Shaping a minibinder against a polymer-forming cytoskeletal protein

The target is a polymer-forming cytoskeletal protein from Rhodobacterales, possibly a single domain of it. Its site is a stretch of strands and loops, against which a 64-residue minibinder lays its first two strands, pairing backbone with backbone. All structures and outcomes here are computed predictions, unverified by measurement.

Target sequence: MAHIRTKKELYERELTPAEEQLIEACQKGEFCQLGDGELPPEGTPDPSRHVRADVLRYLILGGCDDCIVDDIGVWVEGAHVTGTLDLDFTTTRGAIRMHNSRFKERIDCEQTKCRQLDLNGSDLQGLRGQAMKVTGNVFLQEITTHATIDLRSATIGGQLNCKKATFEVAEKAEPEASEISPSKRKGQM

Starting binder: MKVKYKAEEFTIDSGKTVDLLIEQYPDKLVIEFQGKEYILLLDKELHVIDKENGLTAPIPAEVE

Computed backbone of the complex, before any changes:
Amino acid sequence: MAHIRTKKELYERELTPAEEQLIEACQKGEFCQLGDGELPPEGTPDPSRHVRADVLRYLILGGCDDCIVDDIGVWVEGAHVTGTLDLDFTTTRGAIRMHNSRFKERIDCEQTKCRQLDLNGSDLQGLRGQAMKVTGNVFLQEITTHATIDLRSATIGGQLNCKKATFEVAEKAEPEASEISPSKRKGQM
Amino acid sequence: MKVKYKAEEFTIDSGKTVDLLIEQYPDKLVIEFQGKEYILLLDKELHVIDKENGLTAPIPAEVE
Repeated sequence: MAHIRTKKELYERELTPAEEQLIEACQKGEFCQLGDGELPPEGTPDPSRHVRADVLRYLILGGCDDCIVDDIGVWVEGAHVTGTLDLDFTTTRGAIRMHNSRFKERIDCEQTKCRQLDLNGSDLQGLRGQAMKVTGNVFLQEITTHATIDLRSATIGGQLNCKKATFEVAEKAEPEASEISPSKRKGQM
Repeated sequence: MKVKYKAEEFTIDSGKTVDLLIEQYPDKLVIEFQGKEYILLLDKELHVIDKENGLTAPIPAEVE
């Protein structure tokens, strides 16, 4: 699917209330609290929380001439993100600060360049950040992730912090993973 | 059975290349960091401190 590149394309999607609120906050360089700012529950996103990945990507990359995102980038709490956030081979605008946000798909950041990646309190389906370059910090405090965190060959100018992170095994694990694991038996006692 | 690995502390103060892969499996958590492999088994607590590479990671395993 083609990425959003213009303000016209952005608004043709019949934006959710959450997306409208986030776009306005990003243009003003303001913090955006969706709903009560807490981690959204699983299941169908509430429209007041629902941000589609293509809309989010558009904002993270700075919008366009007619819809310019402030230098600070995206700063949001409580988003329920659908679709794969595809930032592969991009350079982002400002920081990416998404707290207490639920991502229904993997975040793709292969060779992404950004100033800071802050996902504190978020629920992830993995992060594919091979060769990612972050000039500042990567904050993953109190996250839960249900798939791989991959930062092979990444550069992080500051700290990578995963304090109190939870790494869960997805219950629908790929069948091929089972032929190598001796722990499928009750051997963990 | 849902398997979880919790990191009470897991911090890398590198300021440079971070060559990190974290993979969770039903029987172990594998952390590949700067060419080394650290494995946490379900029945053990992982307490790894690699100050030369800036890694501090005491990660106990939990089975629920």

Residues numbered above 100 are the target's; the others are the binder's. Each round makes replacements in the current lead, initially the starting binder.

1. In the second strand, Leu20 packs against target Leu151, and Leu21 against Thr148, Asp150 and Arg152. Does L20D+L21V weaken or strengthen the predicted association? Result: It weakens it greatly, leaving no reliable pose. A charge beside Leu151 is plausibly costly, though the shorter valine may contribute.

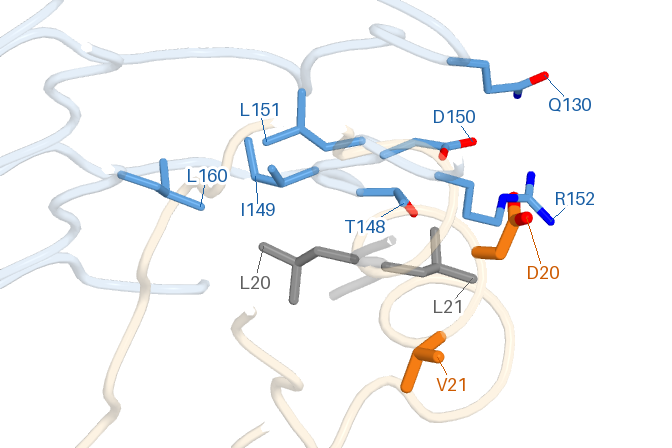
L20D+L21V overlaid on the earlier pose near Asp150, Leu151 and Arg152, with old side chains gray, new ones orange and target residues blue. The close-ups each come from a single predicted structure, whose polar contacts are dashed; the description keeps to bonds found in a majority of the models.

2. Second-strand Tyr25 grazes target Val169, while Asp43, in a loop, has no lasting contact. Would Y25M+D43E be expected to outbind the current lead? Result: Probably not; it falls far short, without a dependable pose. Such sparse contacts do not explain the loss.

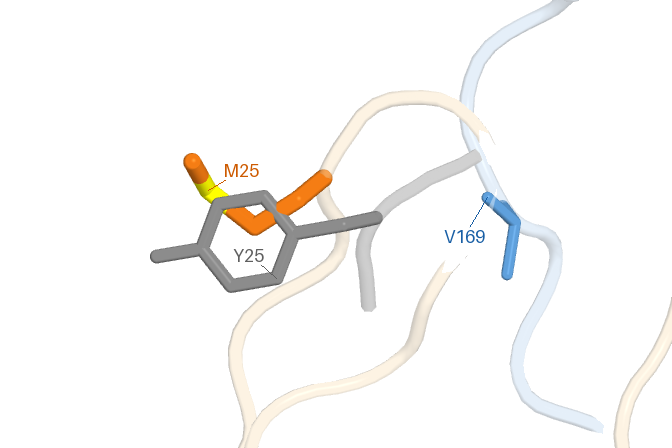
Y25M beside target Val169.

3. In the second strand, Lys16 pairs its backbone with target Ile156, and Asp19 hydrogen-bonds to the backbone of Ser153. Would K16R+D19Y leave binding unaffected? Result: No, predicted binding drops steeply and placement becomes uncertain. Tyrosine may be too bulky to reproduce aspartate's short bond.

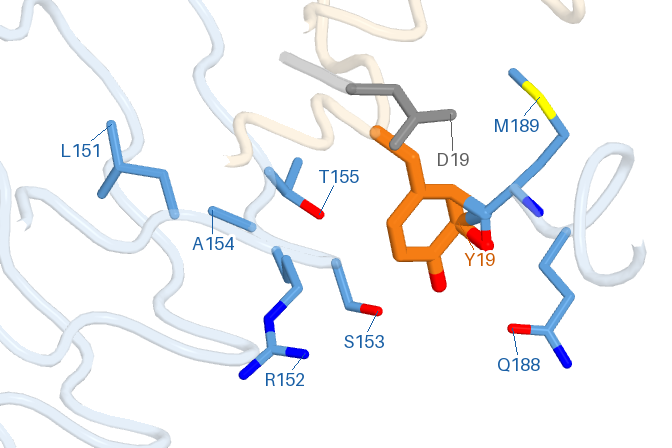
D19Y near target Arg152, Ser153 and Ala154.

4. First-strand Phe10 rests on target Cys162 and Phe167. Second-strand Gln24 lies against Phe167, Glu168 and Val169 and bonds to the backbone of Thr145 and Glu168. Should you prioritize F10L+Q24R? Result: No, modelled binding falls sharply, with no convincing pose. Losing a ring and adding a charge near Phe167 could each be responsible.

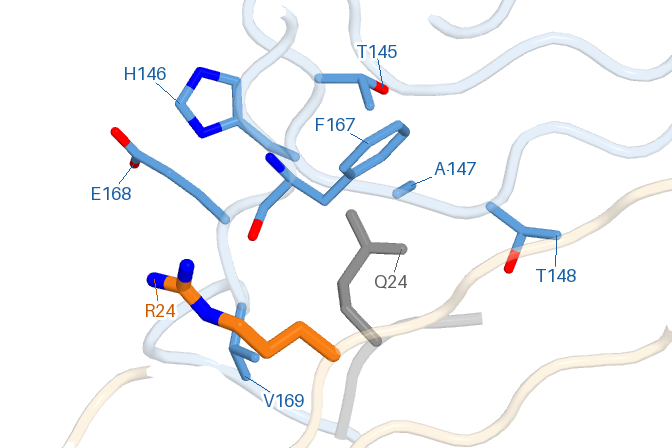
Q24R overlaid on the earlier pose near target Thr145, Phe167 and Glu168.

5. Asp19 bonds to the backbone of target Ser153, and Glu23, along the same strand, only brushes Thr148. Does D19N+E23N do anything to binding? Result: Yes, it strengthens predicted binding and becomes the current lead. Asn19 keeps its bond, Asn23 forms one with Thr148, and Met1 pairs with Glu171. Tyr5 gains Phe167 contact, while Val3 loses Val169 packing. Short amides may suit these polar partners, though neither replacement is isolated.

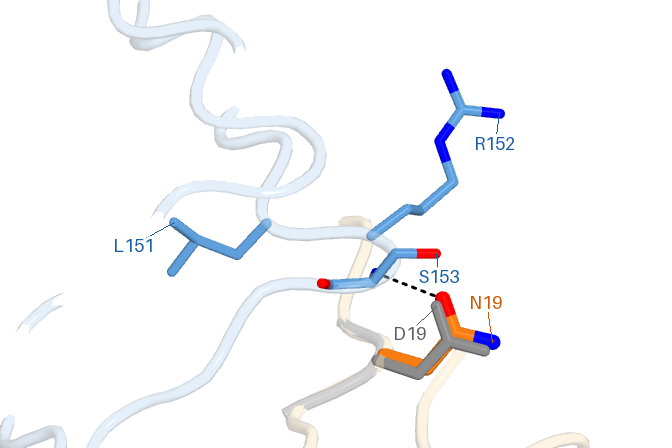
D19N beside target Leu151, Arg152 and Ser153.

6. In the first strand, Tyr5 lies against target Phe167, and Glu8 forms a salt bridge with Lys164. Does Y5I+E8K loosen or tighten the modelled association? Result: It loosens it drastically, and no trustworthy pose remains. Lys8 would likely repel Lys164, and isoleucine lacks a ring to meet Phe167.

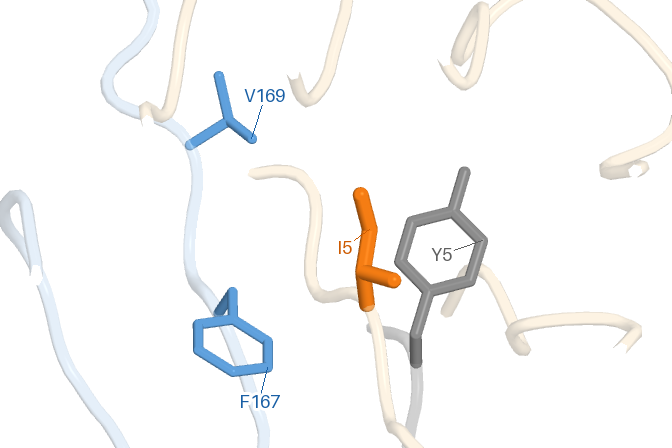
Y5I near target Phe167 and Val169.

7. First-strand Asp13 hydrogen-bonds to target Gln159, and Asn19 to the Ser153 backbone. If built, would D13E+N19L beat the current lead? Result: Probably not; it is predicted to trail badly, with its placement unresolved. Leucine's side chain cannot hydrogen-bond, which may explain the loss.

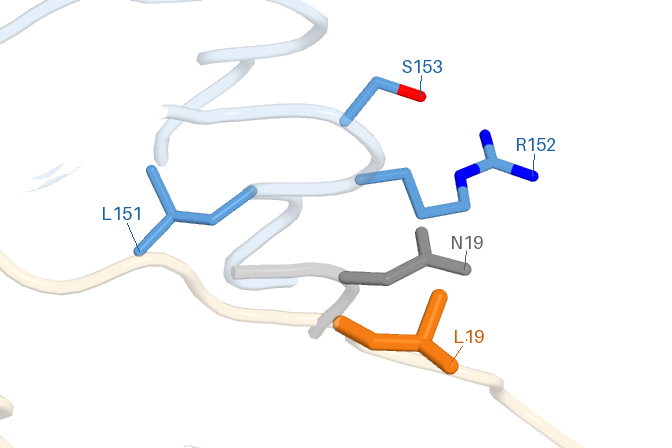
N19L overlaid on the earlier pose near target Arg152 and Ser153.

8. Tyr5 contacts target Phe167, while Ser14, in the loop between the two strands, pairs its backbone with Gly158. Is binding indifferent to Y5L+S14M? Result: No, computed binding plunges, and the pose is unreliable. Losing the ring at position 5 is again a suspect, but methionine could also disturb the turn.

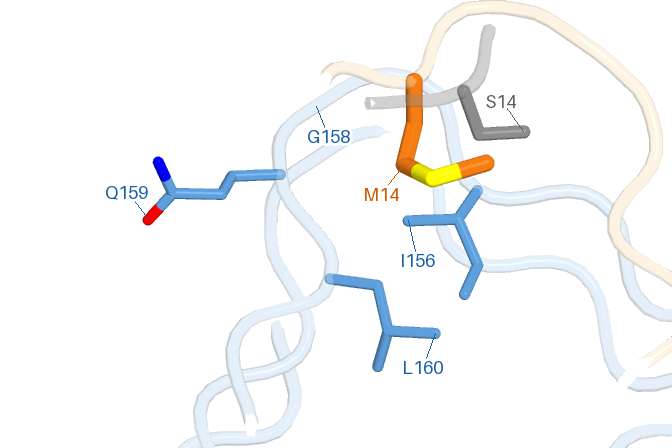
S14M near target Ile156, Gly158 and Gln159.

9. First-strand Lys6 skims target Lys164, Ala165 and Thr166; Asn19 bonds to Ser153; and Pro26, in a loop, rests on Glu171. Is K6L+N19Y+P26I worth prioritizing? Result: No, predicted binding falls a long way, without a credible pose. Every variant with a larger, more hydrophobic residue at 19 has fared poorly, suggesting a need for something small and polar.

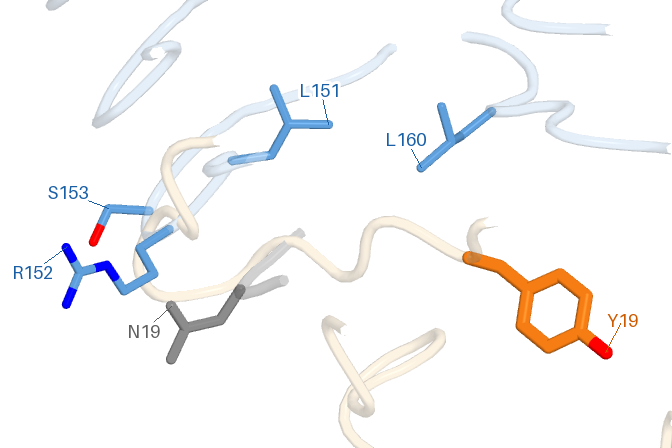
N19Y overlaid on the earlier pose near target Leu151, Arg152 and Ser153.

10. Glu8 makes its salt bridge with target Lys164, and Asp13 bonds to Gln159. Does E8D+D13E change binding at all? Result: Not really; the prediction is about even, and the current lead stays. The shorter Asp8 loses the bridge, while Glu13 keeps its bond and adds packing against Gln159. This tolerance points toward N19L as the trouble in round 7.

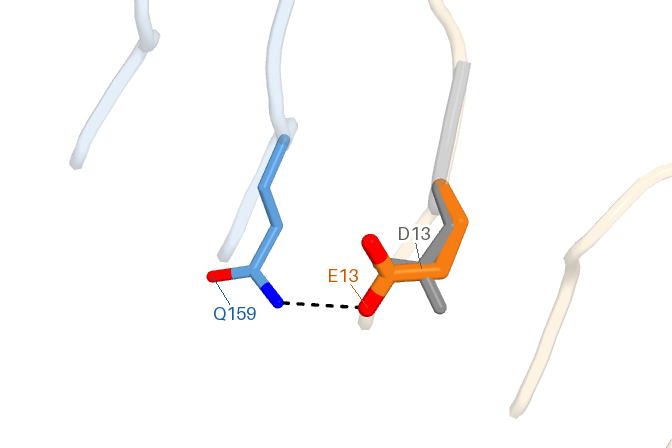
D13E beside target Gln159.

11. Asn23 bonds to target Thr148, Tyr25 grazes Val169, and sixth-strand Pro58 has no regular target contact. Does N23E+Y25E+P58F weaken or strengthen the predicted association? Result: It strengthens it, and the variant takes over as the current lead. Glu23 gives up the Thr148 bond, which thus seems dispensable. Glu25 only skims Val169 and Ala170, and Phe58 stays off the interface. Val3 and Tyr5 gain Val169 packing, while Tyr5 and Gln24 lose Phe167. These shifts do not clearly explain the gain.

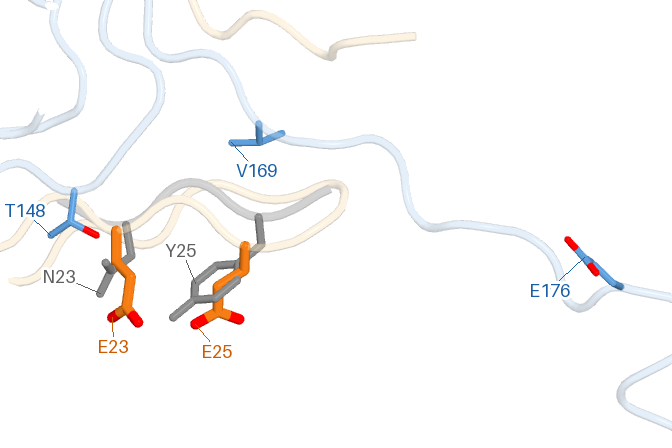
N23E+Y25E near target Thr148, Val169 and Glu176.

12. First-strand Ile12 sits against target Leu160, second-strand Ile22 against Ile149 and Phe167, and Gln24 against Ala147 and Val169, bonding to nearby backbone. Would I12W+I22M+Q24W be expected to surpass the current lead? Result: Probably not; it lands far behind, with no settled pose. Two tryptophans may overcrowd the hydrophobic contacts, though Met22 cannot be cleared.

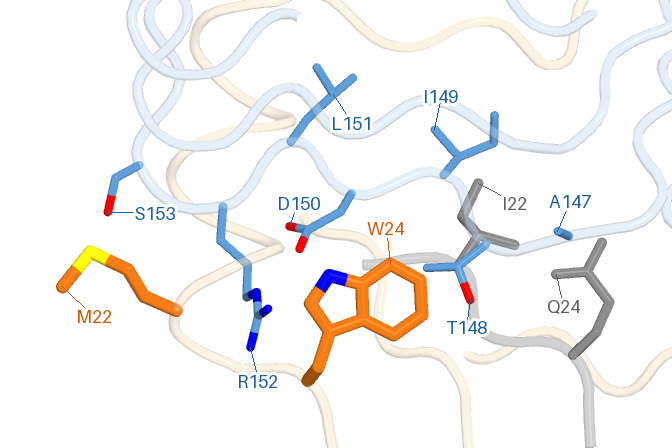
Q24W+I22M overlaid on the earlier pose near target Ala147, Thr148 and Ile149.

13. Glu25 lightly contacts target Val169 and Ala170, and fifth-strand His47 makes no consistent contact. Is it true that E25Y+H47Y leaves binding alone? Result: No, predicted binding rises, and both replacements carry forward. Tyr25 just brushes Val169 and Tyr47 remains off the interface, but Tyr5 and Gln24 regain Phe167, and Lys16 pairs with Ile156 again. Val3 and Tyr5 lose Val169 packing. Any benefit is probably indirect.

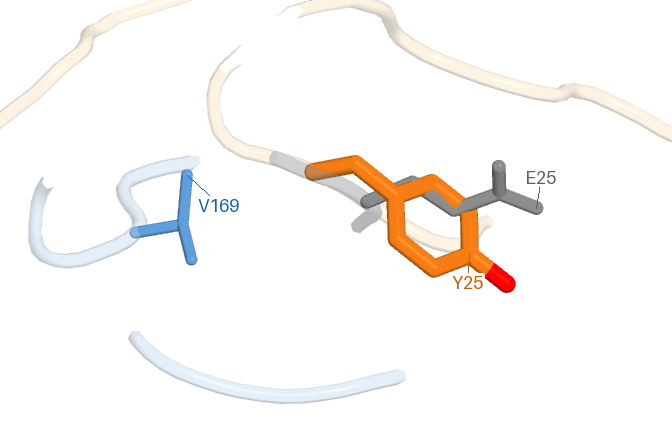
E25Y beside target Val169.

14. Pro26 rests on target Val169 and Glu171, while fourth-strand Ile39 has no stable target contact. Should P26Q+I39L be a priority? Result: No, modelled binding falls. Gln26 keeps only Val169, and the Tyr5–Phe167, Thr11–Gln159 and Lys16–Ile156 contacts disappear. Proline's rigidity may help position the strands, although Leu39 could alter the fold.

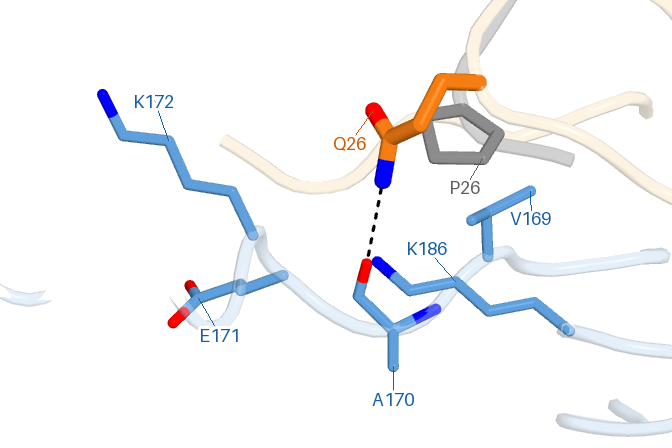
P26Q near target Val169, Ala170 and Glu171.

15. First-strand Lys4 lies against target Thr166 and Glu168, forming a salt bridge with the latter, and Ile12 contacts Leu160. Does K4Y+I12F affect binding? Result: Yes, it greatly weakens predicted binding. Both rings keep the old packing partners, but the salt bridge goes, as do Met1's contacts with Glu171. The lost charge may matter, or a ring at 12 may fit poorly, consistent with round 12.

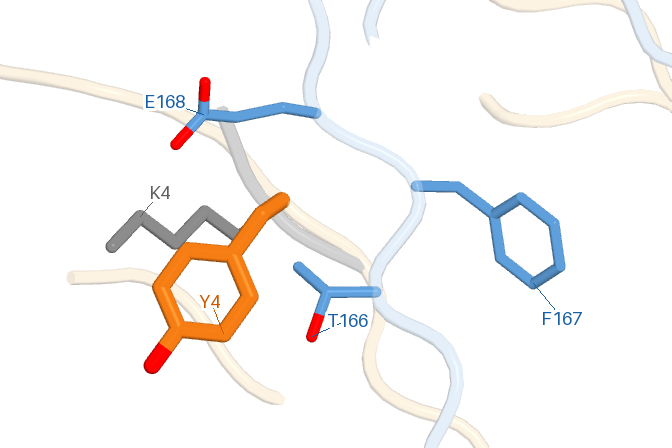
K4Y beside target Thr166, Phe167 and Glu168.

16. Gln24 bonds to the backbone of target Thr145 and Glu168 and lies against Ala147, Phe167, Glu168 and Val169. Sixth-strand Pro60 has no persistent contact. Does Q24L+P60K weaken or strengthen the predicted association? Result: It strengthens it, giving a new current lead. Leu24 gives up those bonds and nestles among His146, Ala147, Phe167 and Glu168, while Lys60 stays off the interface. The gain comes despite losing Lys4's salt bridge. This niche may favor a moderately sized hydrophobic group, though Lys60 could contribute.

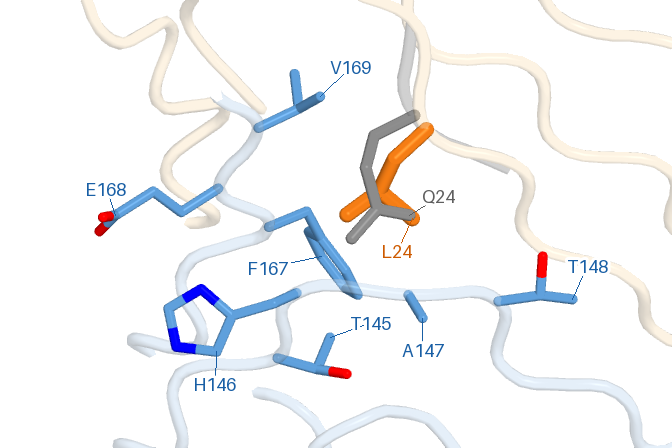
Q24L among target His146, Ala147, Phe167 and Glu168.

The best design comes from round 16 and differs from the start by D19N+Q24L+H47Y+P58F+P60K. It is predicted to bind far better, with a confidently modelled interface.

Final binder: MKVKYKAEEFTIDSGKTVNLLIELYPDKLVIEFQGKEYILLLDKELYVIDKENGLTAFIKAEVE

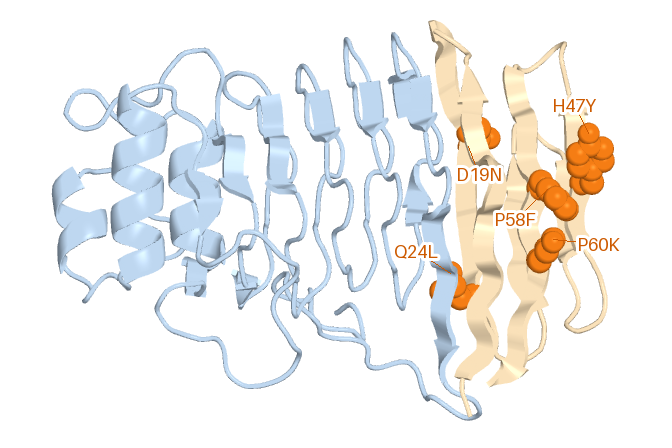
The final complex, with the target pale blue, the binder pale orange and side chains that differ from the start as orange spheres.

What does this target want? The predictions favor two binder strands paired with its backbone, carrying aromatic Tyr5 and Phe10 against target Phe167, and aliphatic Ile12, Leu20, Ile22 and Leu24 against Leu160, Leu151, Ile149 and Phe167. They also favor a short polar residue at 19 for Ser153, an acid at 13 for Gln159, and proline at 26. In the final model, binder Lys2, Glu8 and Glu9 meet opposite charges at Glu168, Lys164 and Lys163, though the bridge at 8 appears expendable.

The predictions argue against rings at 12, leucine or tyrosine at 19, arginine or tryptophan at 24, aspartate at 20, lysine at 8 and loss of the ring at 5 or 10. Because replacements always come in groups, each preference remains an inference.